User: The target is the probable glycine cleavage system H protein.

Target sequence: MADNSEVRDDLRYTVNDEWAKAEGGNVRVGITDHAQEQLTDIVFVELPKAGTKVRQGEVIGQVESVKTVAAINAPVSGEIVQVNEELEDAPQKFNESPYGEGWLAVIKMDDPSEYDGLLDADGYRKKLSE

Starting nanobody, numbered sequentially: EVQLVESGGGLVQPGGSLRLSCAASGFTFSSYSMSWVRQAPGKGLEWIGRIGIFGATKYNPSLKSLVTISRDNSKNTLYLQMNSLRAEDTATYYCARDRRGSAPERRNTPEALDYWGQGTTVTVSS

Folding the sequences together gives this model.
């Protein structure tokens, strides 16, 4: 079934509806437009801690909406070097600007090949249509 | 039953340091944000700060330079480190569990806390 959510061509994606953007040796992470639509109004986030070492697939954040709770998983292994602390006071930025102001964390990659293995935009669009 | 038990309070001189502990039981400690709150004699409740399930902290701006909150999930224990204590820091200090799903405007206030310990008293006096 086709999904009308936005998929950005310059990003990579996980099967768990996270987006990833390479920024040199770092990866910026957030939830996709599809994820925020499915969650509806997000009212709370548990943020990761800068300095934490994480592995690909590890839970690094948690969002709560009026409907449900969802984990945010690390798209790549590495160290969290930056966290979007504005989300604590304004969790609705996940809904309003999922690809802009609604970013969660920046990870300094341990293994760039993990990023190369993520879905591109066409792969993610295919995942959404299944 | 949810239980939170604070310890480590006592008499300390101005400029001194103190570390409070809070032992948690009766719930999955690692799945909840936790806060410290204090109440000076004759005053209202003052939220000190919070530590999230992944270790991120947020502090009351007026207390940020005095306190550090940490947690050890393997010991189900919450900590409050206080430094450079002043007479005005004399209070009962409470450990409390953050309620899930609080609206942002209620967050960082005592209204966002659902279970409280009995408190431990800190007296800063020469």

Model: All structures and binding effects here are computed predictions, not measurements.

User: Does the nanobody's F54Y variant retain, exceed or fall short of the starting design's binding?

Model: It is predicted to fall far short. Phe54 in CDR2 rests against target Glu46 and Val59 through Gln62, whereas the tyrosine variant has no reliable placement. The added hydroxyl may not fit there.

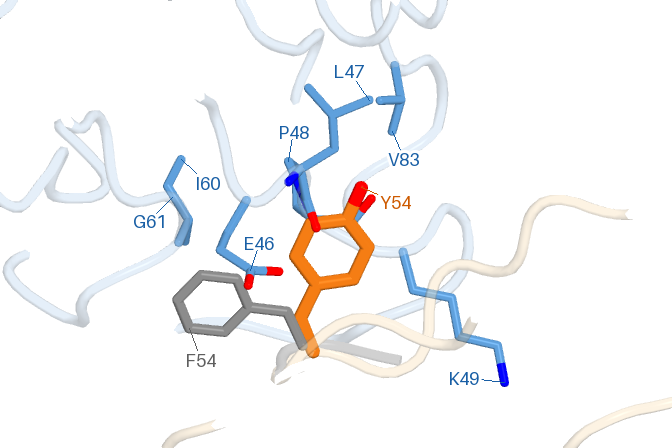
F54Y overlaid on the parent's pose near target Glu46, Ile60 and Gly61, with the old side chain gray, the new orange and target residues blue. Dashes in these pictures mark polar contacts in a single prediction; the discussion ignores those that don't recur across predictions.

User: I'm tempted to drop I53R. Would I miss a better binder?

Model: No, predicted binding declines sharply. Ile53 in CDR2 lies against target Glu46 and Gln62 and makes a backbone hydrogen bond to Glu46. With arginine, no dependable complex emerges, perhaps because its length outweighs any attraction to the glutamate.

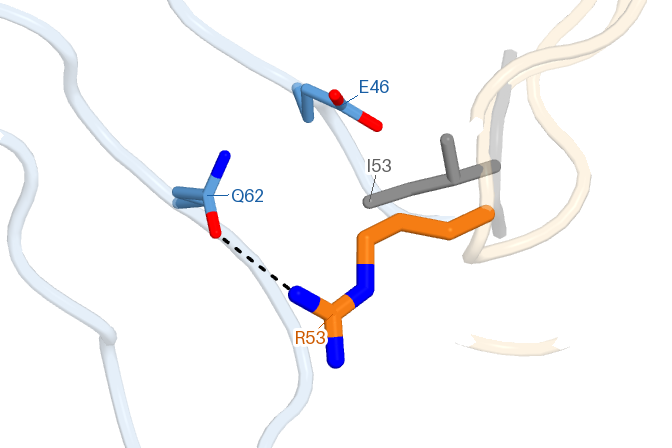
I53R beside target Glu46 and Gln62.

User: Claim: A56R/S102V and the parent bind about equally. True or false?

Model: False; the variant is predicted to bind better and becomes the parent. Ala56 in CDR2 only grazes target Leu47, Pro48 and Lys49. Arginine packs against all three, hydrogen-bonds to the Pro48 backbone and forms salt bridges with target Glu85 and Glu88.

In CDR3, Val102 brushes target Val43, as serine does, and also Phe44, while binder Phe54 loses contact with target Gln62. The arginine's chemistry suits this acidic patch, but neither replacement is tested alone.

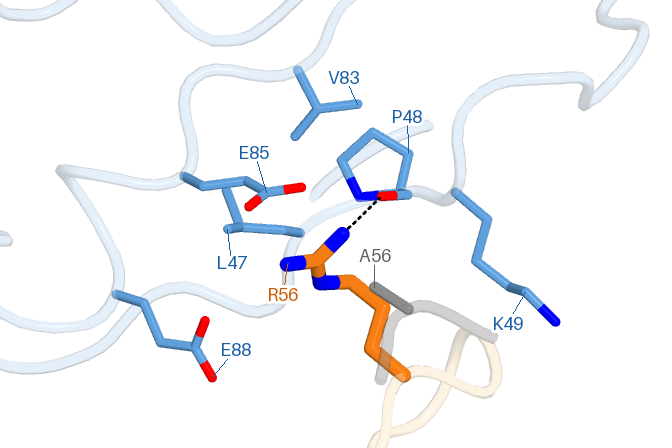
A56R among target Leu47, Pro48, Lys49, Glu85 and Glu88.

User: Determine whether F54S retains the new parent's binding.

Model: It roughly retains it in the prediction, and the parent stays. Serine gives up most of the ring's packing but keeps target Pro48 and hydrogen-bonds to the Leu47 backbone. Binder Ser31 gains a backbone hydrogen bond to target Gln62, while binder Lys58 loses its salt bridge to target Asp89. The new bonds may offset the losses.

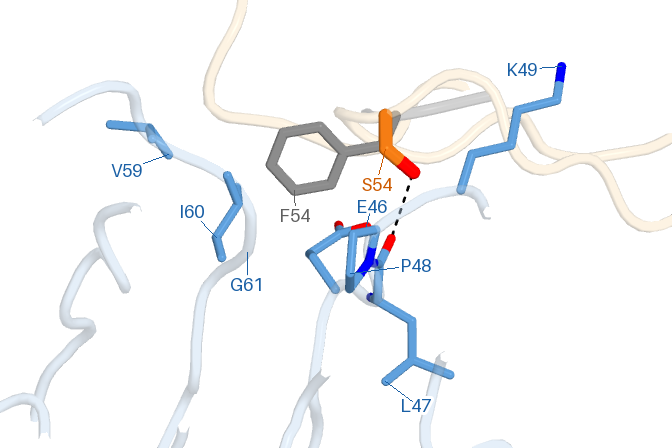
F54S near target Leu47, Pro48 and Ile60.

User: Would dropping S33E/V102G mean missing a better binder?

Model: No, expect much weaker binding. Ser33 in CDR1 hydrogen-bonds to target Glu46, and glutamate instead puts two negative charges together. Gly102 loses the light touch on target Phe44. Binder Phe54 trades target Leu47 and Pro48 for Gln62, and binder Arg56 loses its bond to Pro48. Repulsion is a plausible cause, though the glycine may contribute.

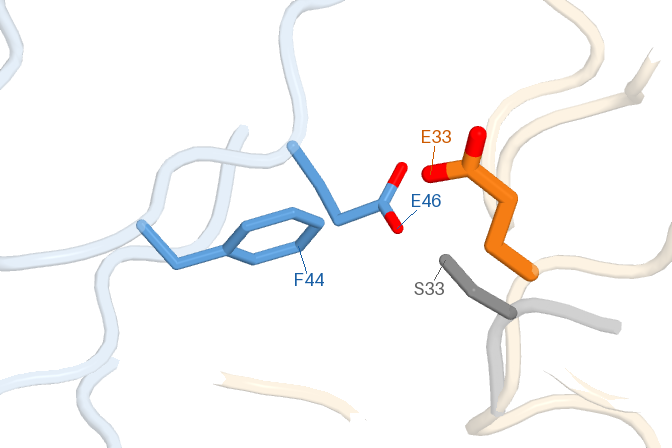
S33E beside target Phe44 and Glu46.

User: True or false: R100N binds about as well as the parent.

Model: False; its modelled binding is worse. Arg100 in CDR3 lies against target Glu64 and Val69, while asparagine reaches only Glu64. Length, and positive charge near that glutamate, probably help.

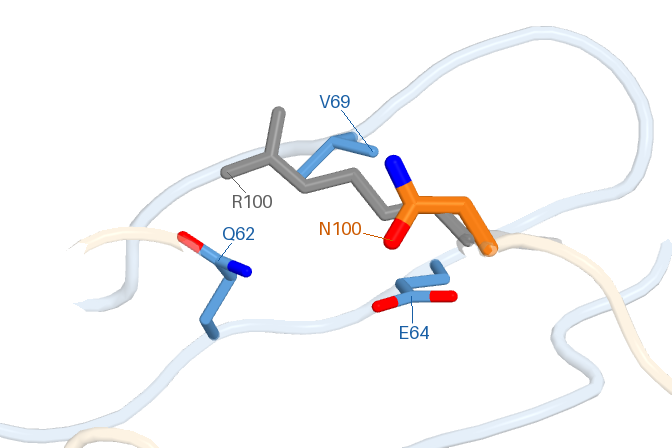
R100N with target Gln62, Glu64 and Val69.

User: Does A103P match, exceed or fall short of the parent?

Model: It exceeds the parent's predicted binding and is carried forward. Both alanine and proline merely skim target Val43, so contacts don't explain the gain. Proline restricts the backbone and may steady CDR3 in a useful shape.

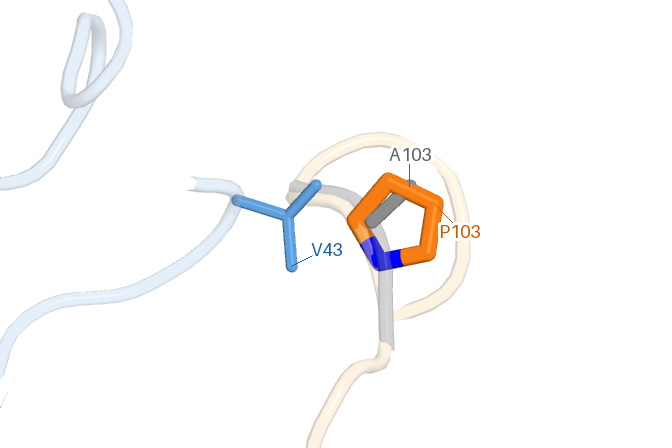
A103P beside target Val43.

User: I'm inclined to drop F54I/R56H. Would I lose a better binder?

Model: No, computed binding falls steeply. The parent's Phe54 packs broadly and its Arg56 pairs with target Glu85 and Glu88, but the variant cannot be placed with confidence. Branched isoleucine is unlike a flat ring, and histidine is shorter than arginine and mostly neutral. Either could be responsible.

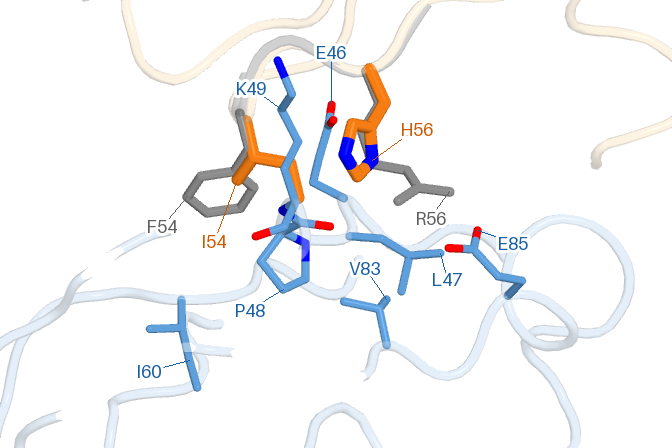
F54I/R56H overlaid on the parent's pose near target Leu47, Pro48, Ile60 and Glu85.

User: Claim: P104L/R107W leaves binding about the same.

Model: False; it is predicted to be far worse. In the parent's CDR3, Pro104 meets target Pro91, and Arg107 lies against target Phe44 and forms a salt bridge with Glu64. The variant has no convincing bound arrangement. Lost rigidity, lost charge or added bulk could each matter.

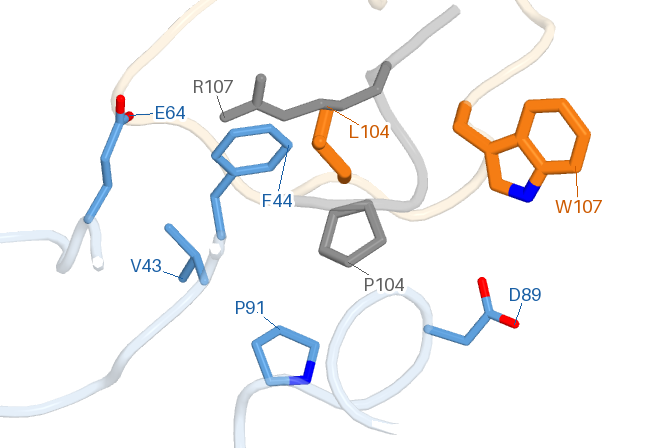
P104L/R107W near target Phe44, Glu64 and Pro91.

User: Determine how S33H/G101A compares with the parent.

Model: It falls far short in predicted binding. Ser33 hydrogen-bonds to target Glu46, and Gly101 makes a backbone hydrogen bond to target Glu64. With both enlarged, the binding geometry is uncertain, suggesting that at least one needs to stay small.

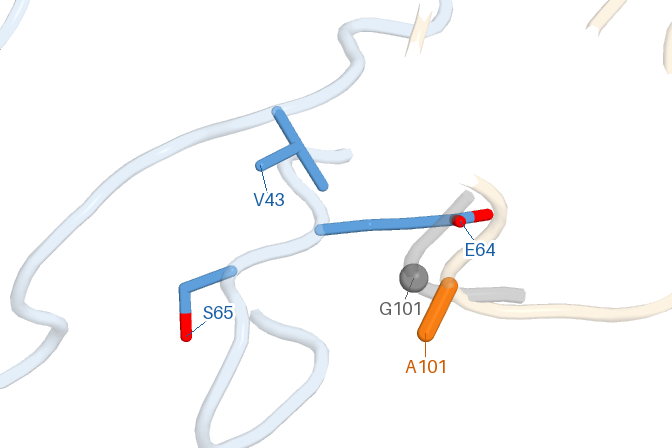
G101A near target Val43, Glu64 and Ser65.

User: I'm tempted to leave out R50V. Would I miss a better binder?

Model: Yes, keep it; it is predicted to bind better and becomes the parent. Arg50 in CDR2 pairs with target Glu88 in the starting design, but by now only grazes target Phe44. Valine makes no consistent target contact. The benefit may come from removing a bulky charged group that lacks a partner.

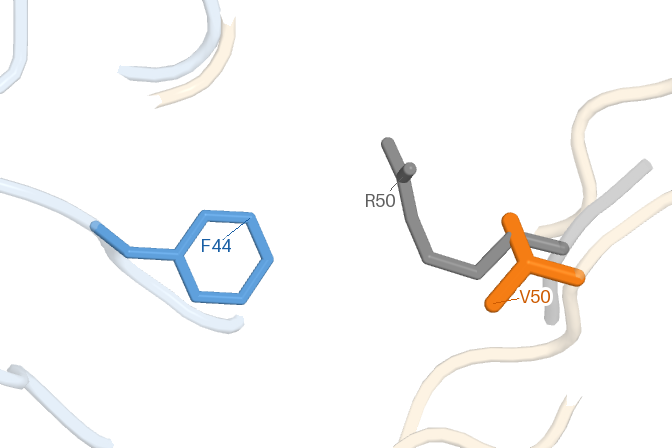
R50V with target Phe44.

User: Claim: R100P/V102S and this parent bind about equally.

Model: False; modelled binding is much worse. Arg100's packing against target Glu64 and Val69 dwindles to a light touch, and Ser102 no longer brushes target Phe44. Binder Pro104 gains packing against target Val43, but binder Ser31 loses its bond to target Gln62. The decline fits R100N, although both replacements may contribute.

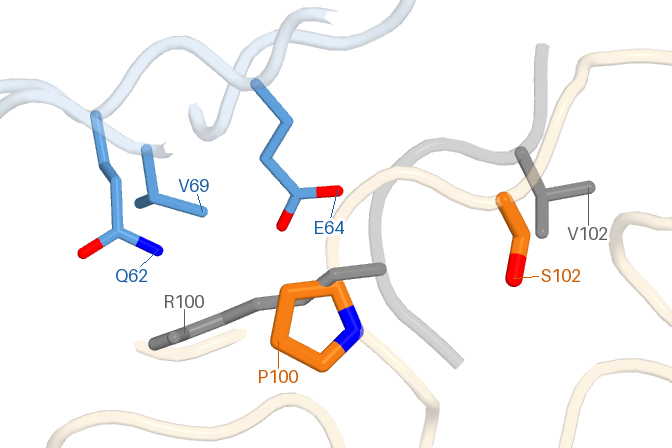
R100P/V102S with target Gln62, Glu64 and Val69.

User: Does R107A retain the parent's binding?

Model: It is predicted to fall far short. Arg107 rests against target Phe44, and trimming it to alanine leaves no trustworthy pose. A long side chain covering that aromatic ring appears important.

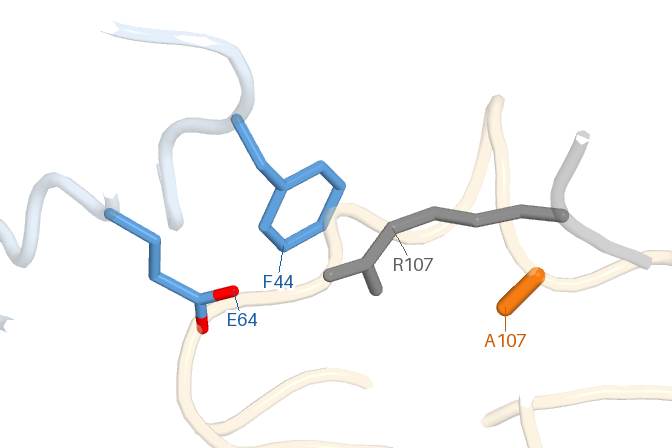
R107A overlaid on the parent's pose near target Phe44 and Glu64.

User: Would skipping F54L cost me a better binder?

Model: No, predicted binding drops greatly. Leucine keeps target Leu47, Pro48 and Ile60 but loses Glu46, Val59 and Gly61, although binder Arg56 gains packing against Pro48. Since serine is tolerated in an earlier parent, size alone isn't the explanation. Leucine may sacrifice the ring's fit without supplying a compensating hydrogen bond.

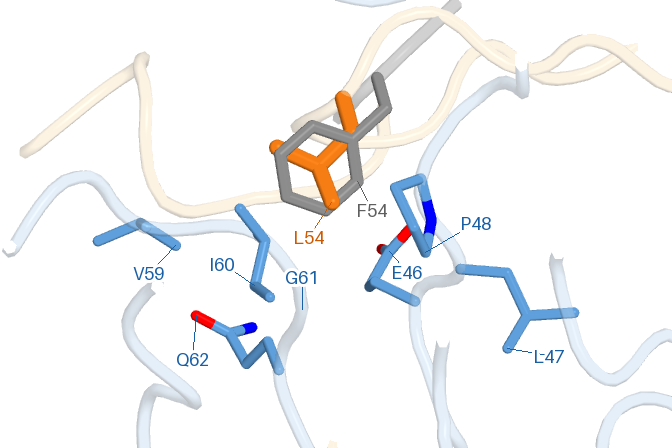
F54L among target Glu46, Leu47, Pro48, Val59, Ile60 and Gly61.

User: True or false: S31Q and the parent bind about equally.

Model: False; the variant is expected to bind worse. Ser31 in CDR1 makes a backbone hydrogen bond to target Gln62, which the new glutamine hardly contacts. The larger side chain may shift the loop.

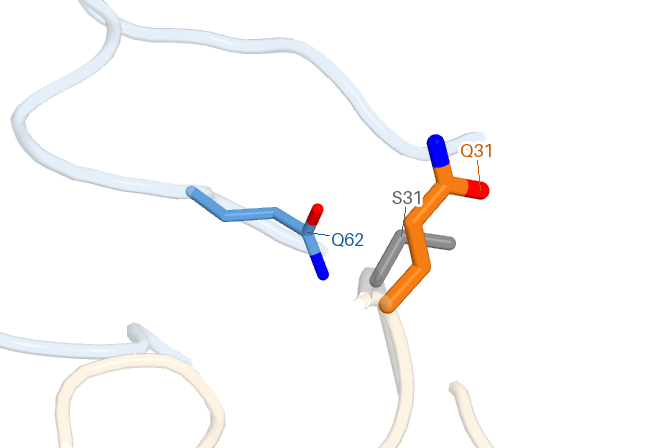
S31Q beside target Gln62.

User: Determine whether R56K retains, exceeds or falls short of the parent's binding.

Model: It falls short in the prediction. Lysine forms salt bridges with target Glu85 and Glu88, where this parent's arginine pairs with Glu85. However, it loses the hydrogen bonds to the target backbone at Leu47 and Pro48, and the packing against Leu47 and Lys49. Arginine's flat, hydrogen-bonding head seems to offer more than charge.

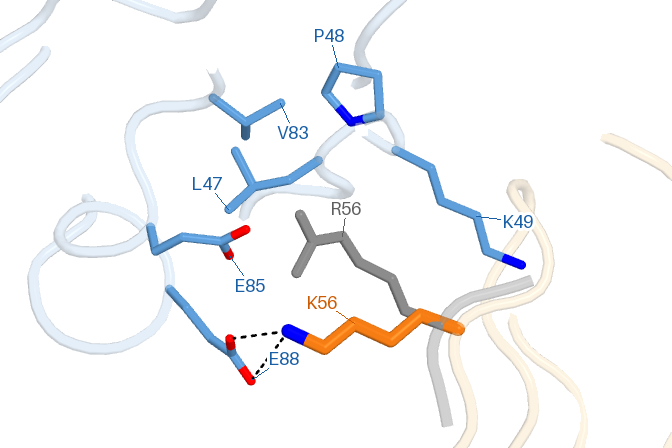
R56K among target Leu47, Pro48, Lys49, Glu85 and Glu88.

User: If I drop P103A, am I missing a better binder?

Model: No, computed binding declines sharply. Pro103 only skims target Val43, yet restoring alanine leaves no reliable placement. Earlier designs with Ala103 do dock, so any loop stiffening by proline may matter more alongside Val50.

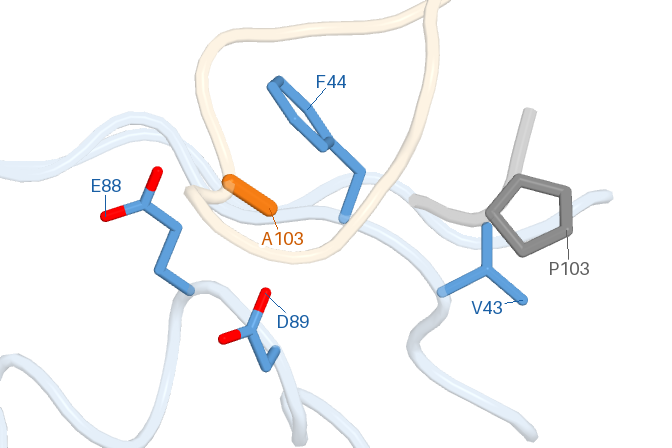
P103A overlaid on the parent's pose near target Val43 and Phe44.

User: Claim: G52D binds about as well as the parent.

Model: False; it is predicted to bind far worse. Gly52 in CDR2 sits just within reach of target Glu46, and the aspartate variant finds no credible pose. Crowding, charge repulsion or lost backbone freedom could explain it.

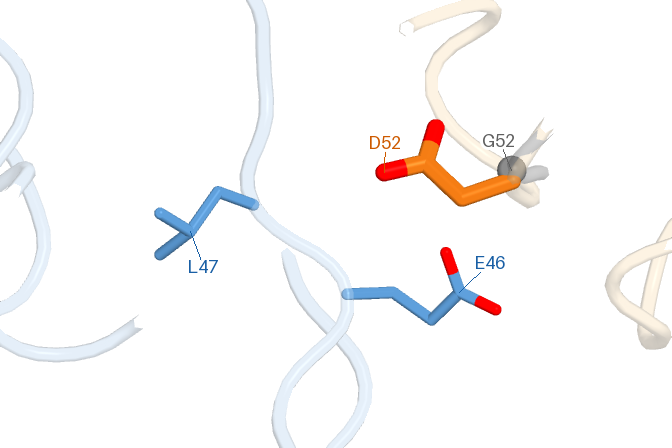
G52D overlaid on the parent's pose near target Glu46 and Leu47.

User: Which design is best overall?

Model: The one carrying R50V/A56R/S102V/A103P. It is predicted to bind far better than the start, with a confidently modelled interface.

Final sequence: EVQLVESGGGLVQPGGSLRLSCAASGFTFSSYSMSWVRQAPGKGLEWIGVIGIFGRTKYNPSLKSLVTISRDNSKNTLYLQMNSLRAEDTATYYCARDRRGVPPERRNTPEALDYWGQGTTVTVSS

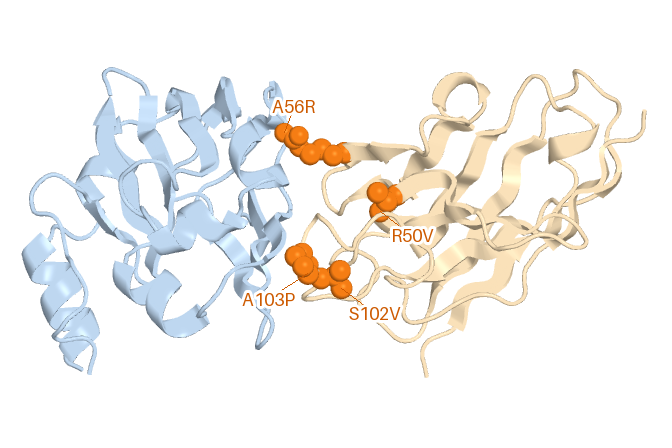
The final complex, with the target pale blue, the binder pale orange and side chains that differ from the start as orange spheres.

User: What does this target want from a binder?

Model: In CDR2, the predictions favor Ile53 against target Glu46 and Gln62, and Phe54 across the patch around target Pro48 and Ile60, with serine a tolerated alternative. They favor Arg56, which combines bonds to the target backbone with a salt bridge to Glu85. Binder Lys58 pairs with target Glu88, though its importance is untested.

In CDR1, they favor small Ser31 and Ser33, bonding to target Gln62 and Glu46. In CDR3, they favor long arginines at 100 and 107, against target Glu64/Val69 and Phe44 respectively, with Gly101 and Pro104 retained. Binder Pro103 and Val50 help despite little or no direct contact.

The predictions argue against acidic or bulkier residues near target Glu46, against tyrosine or leucine at binder position 54, and against shortening the arginines at 56, 100 and 107.